The starting design is a nanobody, and its target is an HTH merR-type domain-containing protein from Alphaproteobacteria.

Target: MSEISSYYTISNVSKKLKVPTHVLRFWEKKFNFIKPKKNQTGRRYYSNQDIVNLEIIKDLLHNKGYTIAGAIKHMKNNDQLDNKNEIDHLNVSNEALVKKIEETSDLILIAKNILKKY

Starting nanobody: DVQLQASGGGSVQAGGSLRLSCVASQNISIYVVMGWYRQVPGSQRERVALISRVVAVQAGSVEGRFTISRDNAKNSIYLQMNNLKPEDSAVYYCRAMNVDNYWGQGTQVTVSS

All structures and binding effects here come from prediction, not measurement. Numbering is sequential along each chain, with no antibody scheme.

The binder's CDR2 lies along the target's helical Asn48–Glu55 stretch, hydrogen-bonding to both ends, while framework Arg47 bonds to target Gln49. In CDR1, Val32 and Val33 meet target Ile56, and CDR3's Val99 rests against target Lys64 and Tyr66. Each trial alters the baseline, the best design so far, which begins as this one.

## Trial 1: CDR1 and CDR3

Q: Binder Val33 touches target Ile56; Asp100 has no steady partner. Is V33A + D100W likely to hurt the interaction?

A: Yes, predicted binding falls sharply, and no reliable pose emerges. Lost hydrophobic packing or tryptophan's bulk could be responsible.

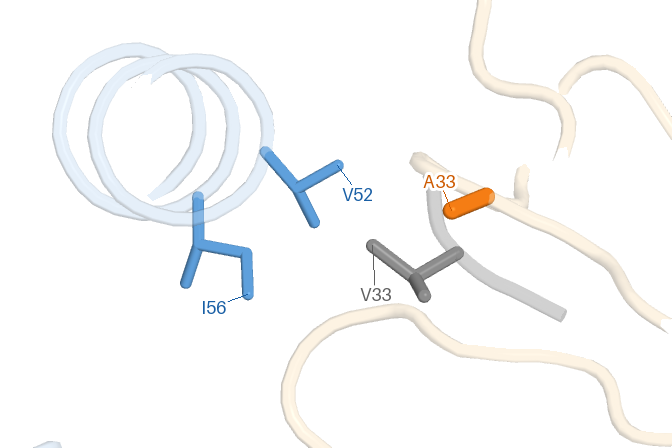
V33A near target Val52 and Ile56, with the old side chain gray, the new orange and target residues blue. Throughout, dashed lines are the polar contacts of just the one model drawn; only those that persist from model to model count as bonds in the text.

## Trial 2: Within CDR2

Q: Binder Val54 contacts target Glu55; Ala56's backbone bonds to target Asn48. Does V54L + A56S weaken or strengthen binding?

A: It strengthens predicted binding and becomes the baseline. Leu54 also reaches target Lys16, Leu17 and Ile51, while Ser56 keeps the backbone bond. Leucine's longer reach plausibly helps, though the substitutions are not tested separately.

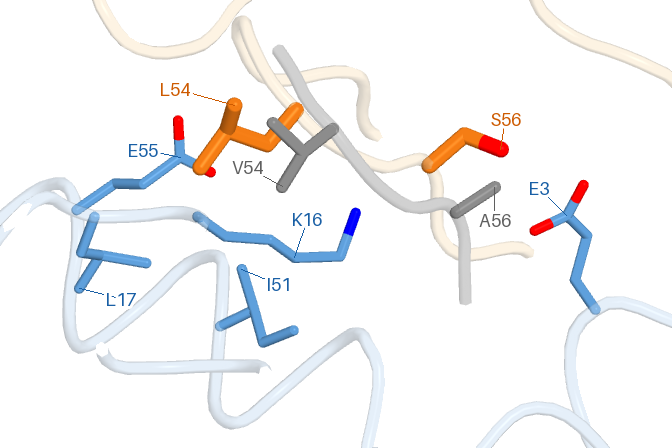
V54L + A56S with target Glu3, Lys16, Leu17, Ile51 and Glu55.

## Trial 3: Positions 56, 59 and 95

Q: Binder Ser56 bonds to target Asn48, Ala59 is free, and Arg95 grazes target Asn78 and Leu81. Where does S56A + A59L + R95S stand?

A: About level in the prediction, so the baseline stays. The pose shifts, and neither Leu59 nor Ser95 finds a steady partner. Ala56 retains the backbone bond, which needs no hydroxyl.

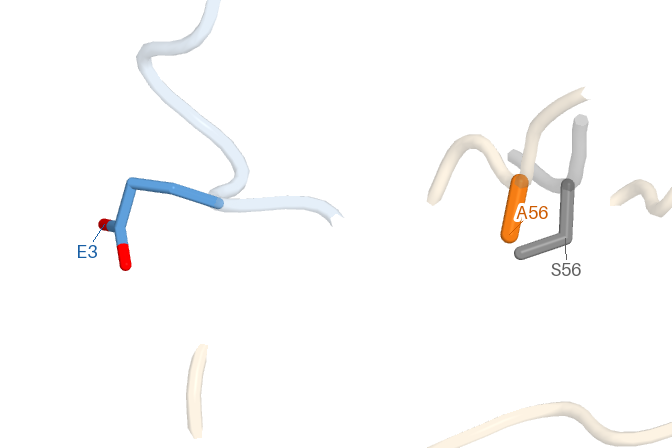
S56A beside target Glu3.

## Trial 4: Positions 56, 97 and 98

Q: Binder Ser56 bonds to target Asn48, Met97 touches target Ile56, and Asn98 is unengaged. Would S56D + M97L + N98V bind any differently?

A: Yes, much more weakly, as modelled. Asp56 keeps the bond. Leu97 leaves target Ile56, but Val98 takes over there and adds backbone bonds to target His74 and Asn78. These contacts do not explain the loss.

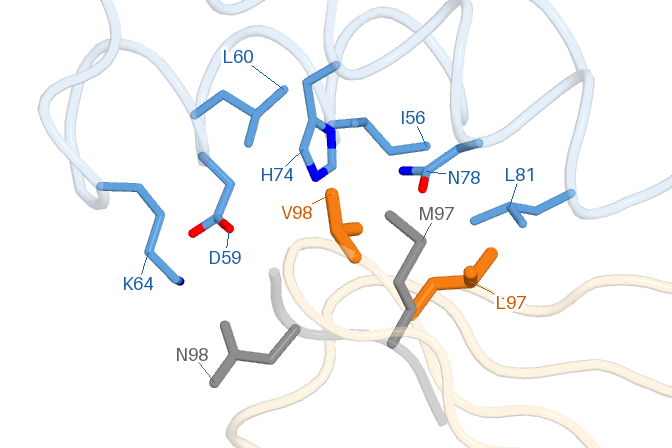
N98V + M97L near target Ile56, His74 and Asn78.

## Trial 5: Positions 50, 52 and 95

Q: Binder Leu50 brushes target Gln49, Ser52 bonds to target Glu55, and Arg95 grazes target Asn78 and Leu81. Is L50P + S52N + R95K a downgrade?

A: Yes, a large predicted one, without a dependable pose. Proline may distort the strand leading into CDR2, although the other substitutions could contribute.

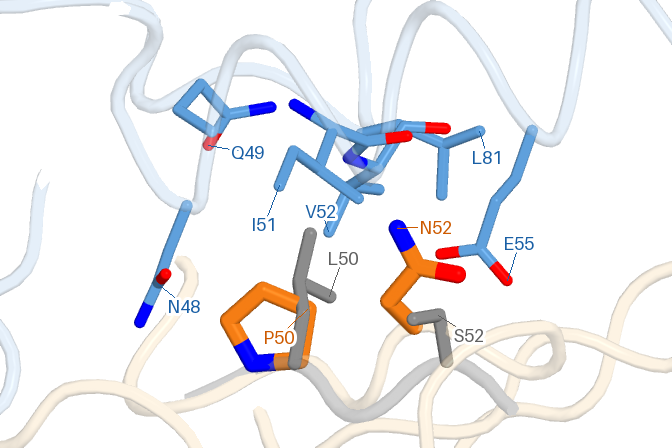
L50P + S52N laid onto the baseline pose, near target Gln49, Val52 and Glu55.

## Trial 6: Positions 52, 58 and 97

Q: Binder Ser52 bonds to target Glu55, Gln58 skims target Glu3, and Met97 touches target Ile56. Is S52T + Q58Y + M97S likely to hurt?

A: No, it is predicted to help, and becomes the baseline. Thr52 keeps the bond and packs against target Val52 and Glu55; Tyr58 and Ser97 lack steady partners. The pose shifts: binder Arg47 bonds to target Asp82's backbone and Val99 meets target His74, while Arg53 loses its backbone bond to target Glu55. Threonine's extra methyl may contribute, but its effect is not isolated.

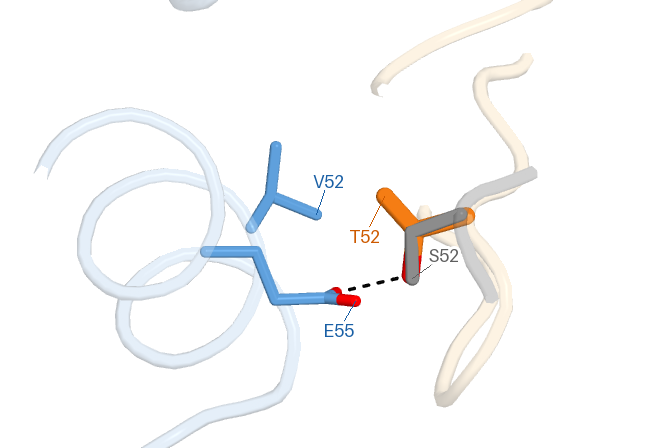
S52T with target Val52 and Glu55.

## Trial 7: Positions 32 and 100

Q: Binder Val32 lies against target Glu55, Ile56 and Asp59; Asp100 is free. Does V32T + D100G weaken or strengthen binding?

A: Neither; predicted binding holds steady, and the baseline stays. Thr32, shaped like valine, still packs and now hydrogen-bonds to target Asp59; Gly100 remains free. Binder Asn98 loses its bond to target Lys64, perhaps offsetting the gain.

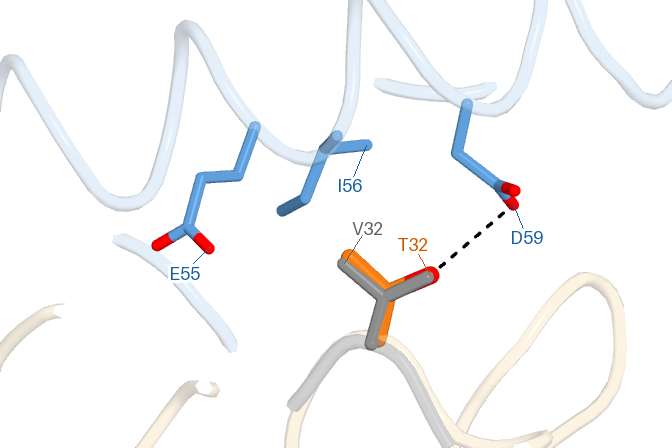
V32T with target Glu55, Ile56 and Asp59.

## Trial 8: Positions 57 and 101

Q: Binder Val57 touches target Asn48; Asn101 bonds to target Asn78. Where does V57S + N101E stand against the baseline?

A: Far behind in predicted binding. Ser57 bonds to target Gln49, but Glu101 only grazes Asn78. The pose shifts, probably at a cost: binder Tyr37 and Arg47 lose their bonds to the target's Leu81–Asp82 backbone, and Arg47 also releases Gln49.

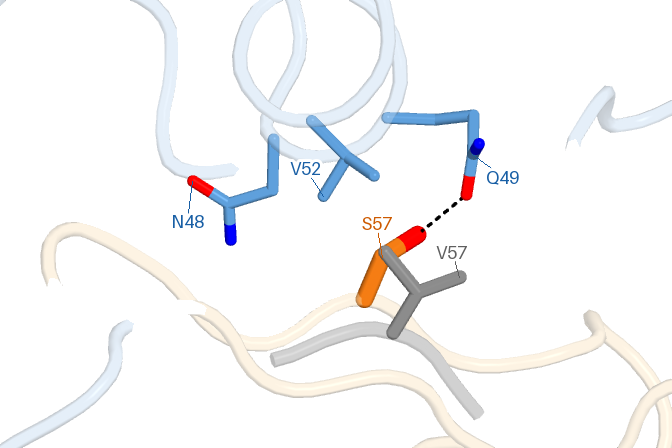
V57S with target Asn48, Gln49 and Val52.

## Trial 9: Two valines

Q: Binder Val33 touches target Ile56; Val55 nestles against target Tyr8, Asn48 and Ile51. Would V33I + V55F bind any differently?

A: Yes, the prediction is much weaker, with no trustworthy pose. Both side chains grow, so either may crowd the target's surface.

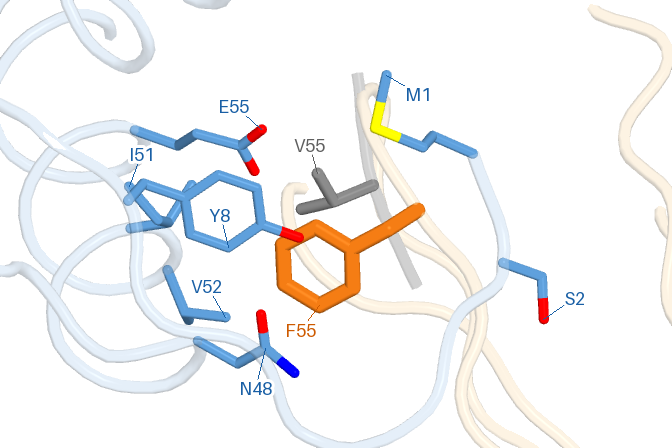
V55F near target Tyr8, Asn48 and Ile51.

## Trial 10: Positions 57, 59 and 99

Q: Binder Val57 touches target Asn48, Ala59 skims target Asn85, and Val99 contacts target Lys64 and His74. Is V57H + A59L + V99S a downgrade?

A: Yes, a predicted downgrade. His57 bonds to target Gln49, Leu59 touches Asn85, and Ser99 makes only a backbone bond to His74. These gains may not replace the valines' packing.

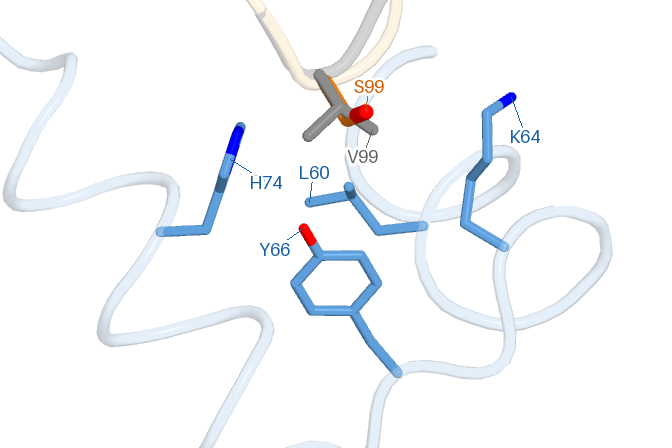
V99S with target Leu60, Lys64, Tyr66 and His74.

## Trial 11: Positions 56, 95 and 98

Q: Binder Ser56 bonds to target Asn48 and Asn98 to target Lys64. Arg95 now touches target Leu81 and forms a salt bridge with Asp82. Is S56A + R95Q + N98D likely to hurt?

A: Yes, predicted binding drops. Ala56 keeps its bond, Gln95 disengages, and Asp98 only skims target Asp59 and Lys64. The pose shifts, breaking bonds to target Asn78, Leu81 and Asp82. Neutral glutamine cannot form the salt bridge, a plausible cause.

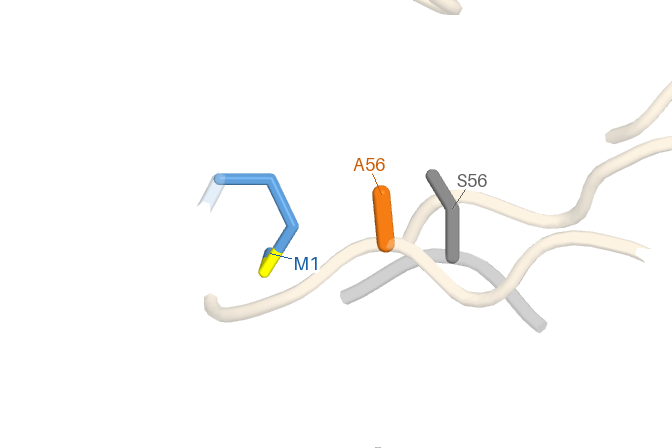
S56A beside target Met1.

## Trial 12: Positions 50, 54 and 95

Q: Binder Leu50 and Arg95 meet target Asp82; Leu54 covers target Lys16, Leu17, Ile51 and Glu55. Does L50H + L54I + R95K weaken or strengthen binding?

A: It weakens predicted binding. Ile54 keeps the same partners, but His50 turns to target Gln49 and Val52, and Lys95 pairs with target Asp79. The shifted pose loses the framework bonds, suggesting that positive charge alone cannot hold this region.

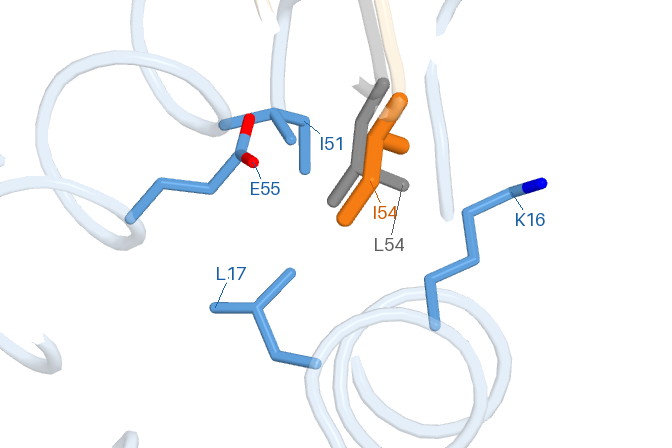
L54I with target Lys16, Leu17, Ile51 and Glu55.

## Trial 13: Positions 54 and 98

Q: Binder Leu54 covers the patch around target Leu17; Asn98 bonds to target Lys64. Where does L54F + N98D stand?

A: Roughly level, as computed, so the baseline stays. Phe54 keeps every partner except target Ile51, and Asp98 loses the bond. The patch apparently accepts a ring, and tolerance of N98D points toward R95Q as trial 11's problem.

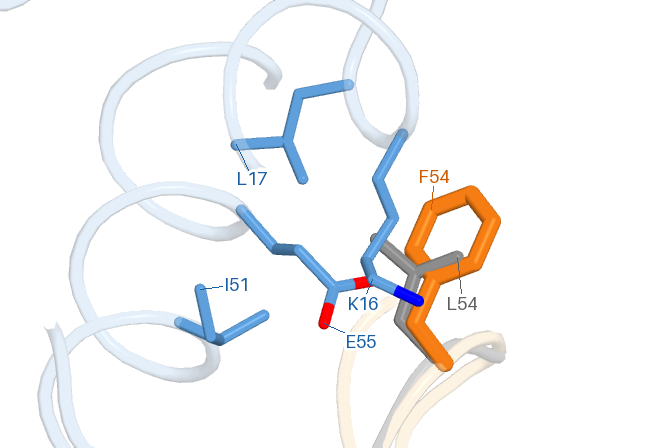
L54F with target Lys16, Leu17, Ile51 and Glu55.

## Trial 14: Positions 33, 53 and 55

Q: Binder Val33 touches target Ile56, Arg53 grazes target Glu55, and Val55 meets target Tyr8, Asn48 and Ile51. Would V33I + R53F + V55L bind any differently?

A: Yes, far more weakly in the prediction, with no convincing pose. Crowding is again plausible, but V33I also appears in trial 9, so position 55 cannot be singled out.

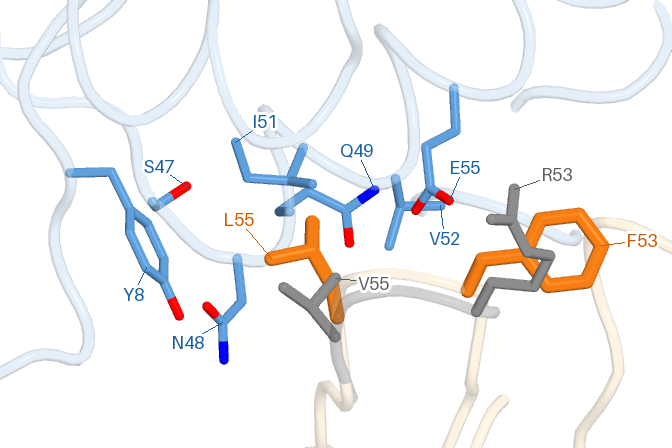
V55L + R53F laid onto the baseline pose, near target Tyr8, Asn48, Ile51 and Glu55.

## Trial 15: Positions 52, 55 and 95

Q: Binder Thr52 bonds to target Glu55, Val55 sits by target Ile51, and Arg95 pairs with target Asp82. Is T52S + V55R + R95E a downgrade?

A: Yes, a severe predicted one, leaving the pose uncertain. Serine already served at 52, so likelier causes are Arg55's bulk and charge, or Glu95 repelling target Asp82.

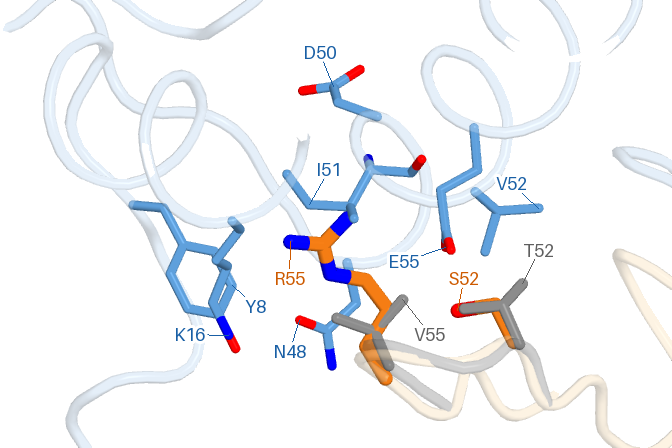
V55R + T52S laid onto the baseline pose, near target Tyr8, Ile51, Val52 and Glu55.

## Trial 16: Positions 50, 52 and 98

Q: Binder Leu50 touches target Asp82, Thr52 meets target Val52 and Glu55, and Asn98 bonds to target Lys64. Is L50I + T52R + N98T likely to hurt?

A: Yes, predicted binding falls steeply, and no reliable pose remains. Arginine may be too long for a site that suits serine and threonine, though position 50 also changes, as in trial 5.

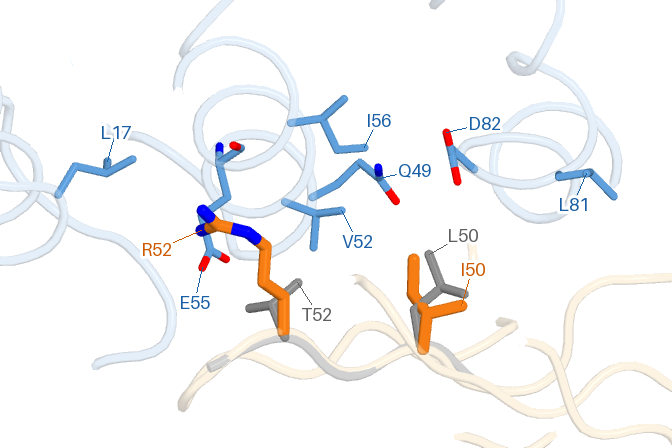
L50I + T52R laid onto the baseline pose, near target Val52, Glu55 and Asp82.

## Trial 17: Positions 50 and 59

Q: Binder Leu50 rests on target Asp82; Ala59 skims target Asn85. Does L50A + A59Y weaken or strengthen binding?

A: It weakens modelled binding. Ala50 loses contact, and Tyr59 bonds to target Gln49 as binder Arg47 lets go of it. In the shifted pose, binder Tyr37 and Arg95 lose contacts with target Leu81. Leucine may help brace that region.

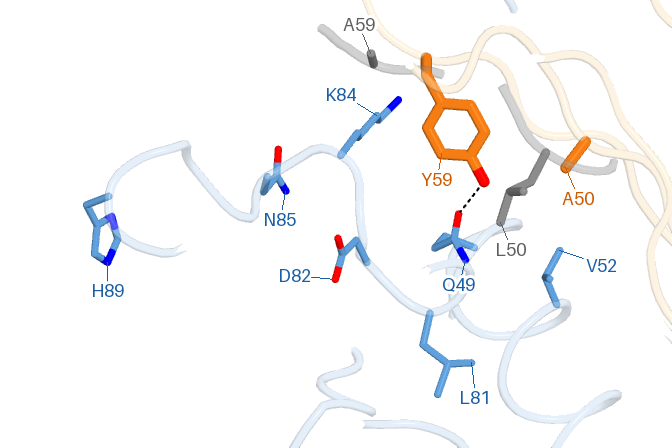
A59Y + L50A near target Gln49, Leu81, Asp82 and Asn85.

## Trial 18: Positions 55 and 95

Q: Binder Val55 contacts target Tyr8, Asn48 and Ile51; Arg95 holds target Leu81 and Asp82. Where does V55A + R95K stand?

A: Behind the baseline in predicted binding. Ala55 no longer reaches target Tyr8, Lys95 has no steady partner, and the shifted pose loses the framework bonds to target Leu81 and Asp82. Either shortened side chain could be responsible.

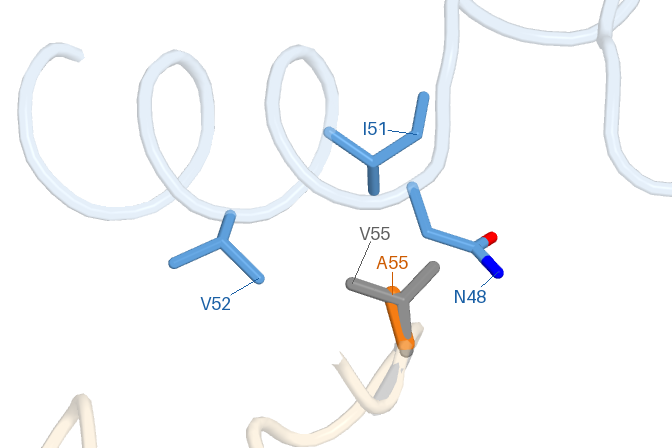
V55A with target Asn48, Ile51 and Val52, the old binder laid onto the new pose.

## The resulting design

The best design, from trial 6, carries S52T + V54L + A56S + Q58Y + M97S. Its modelled interface is confident, and it is predicted to bind far better than the start.

Final nanobody: DVQLQASGGGSVQAGGSLRLSCVASQNISIYVVMGWYRQVPGSQRERVALITRLVSVYAGSVEGRFTISRDNAKNSIYLQMNNLKPEDSAVYYCRASNVDNYWGQGTQVTVSS

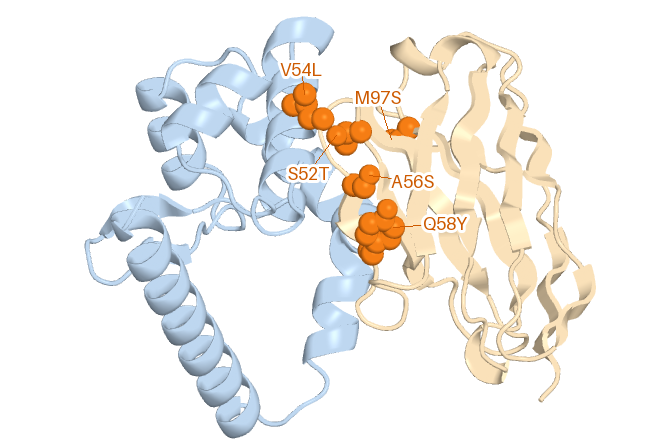
The final complex, target pale blue and binder pale orange, with side chains that differ from the start as orange spheres.

## What this target wants

Because substitutions come in groups, individual preferences are inferences. In CDR2, the predictions favor a small hydroxyl residue at 52, preferably threonine, facing target Glu55; leucine or phenylalanine at 54 against target Lys16 and Leu17; and valine at 55 beside target Tyr8 and Ile51. Binder position 56 bonds through its backbone, with serine or alanine.

They also favor keeping binder Tyr37, Arg47, Leu50, Arg95 and Trp103 around target Leu81 and Asp82, and Asn101 bonded to target Asn78. Valines at binder positions 33, 57 and 99 supply compact packing, while 32 also accepts threonine.

The predictions argue against bulk at binder positions 52 and 55, resizing Val33, replacing Arg95 once its salt bridge forms, and gaining a hydrogen bond at the expense of existing packing or framework contacts.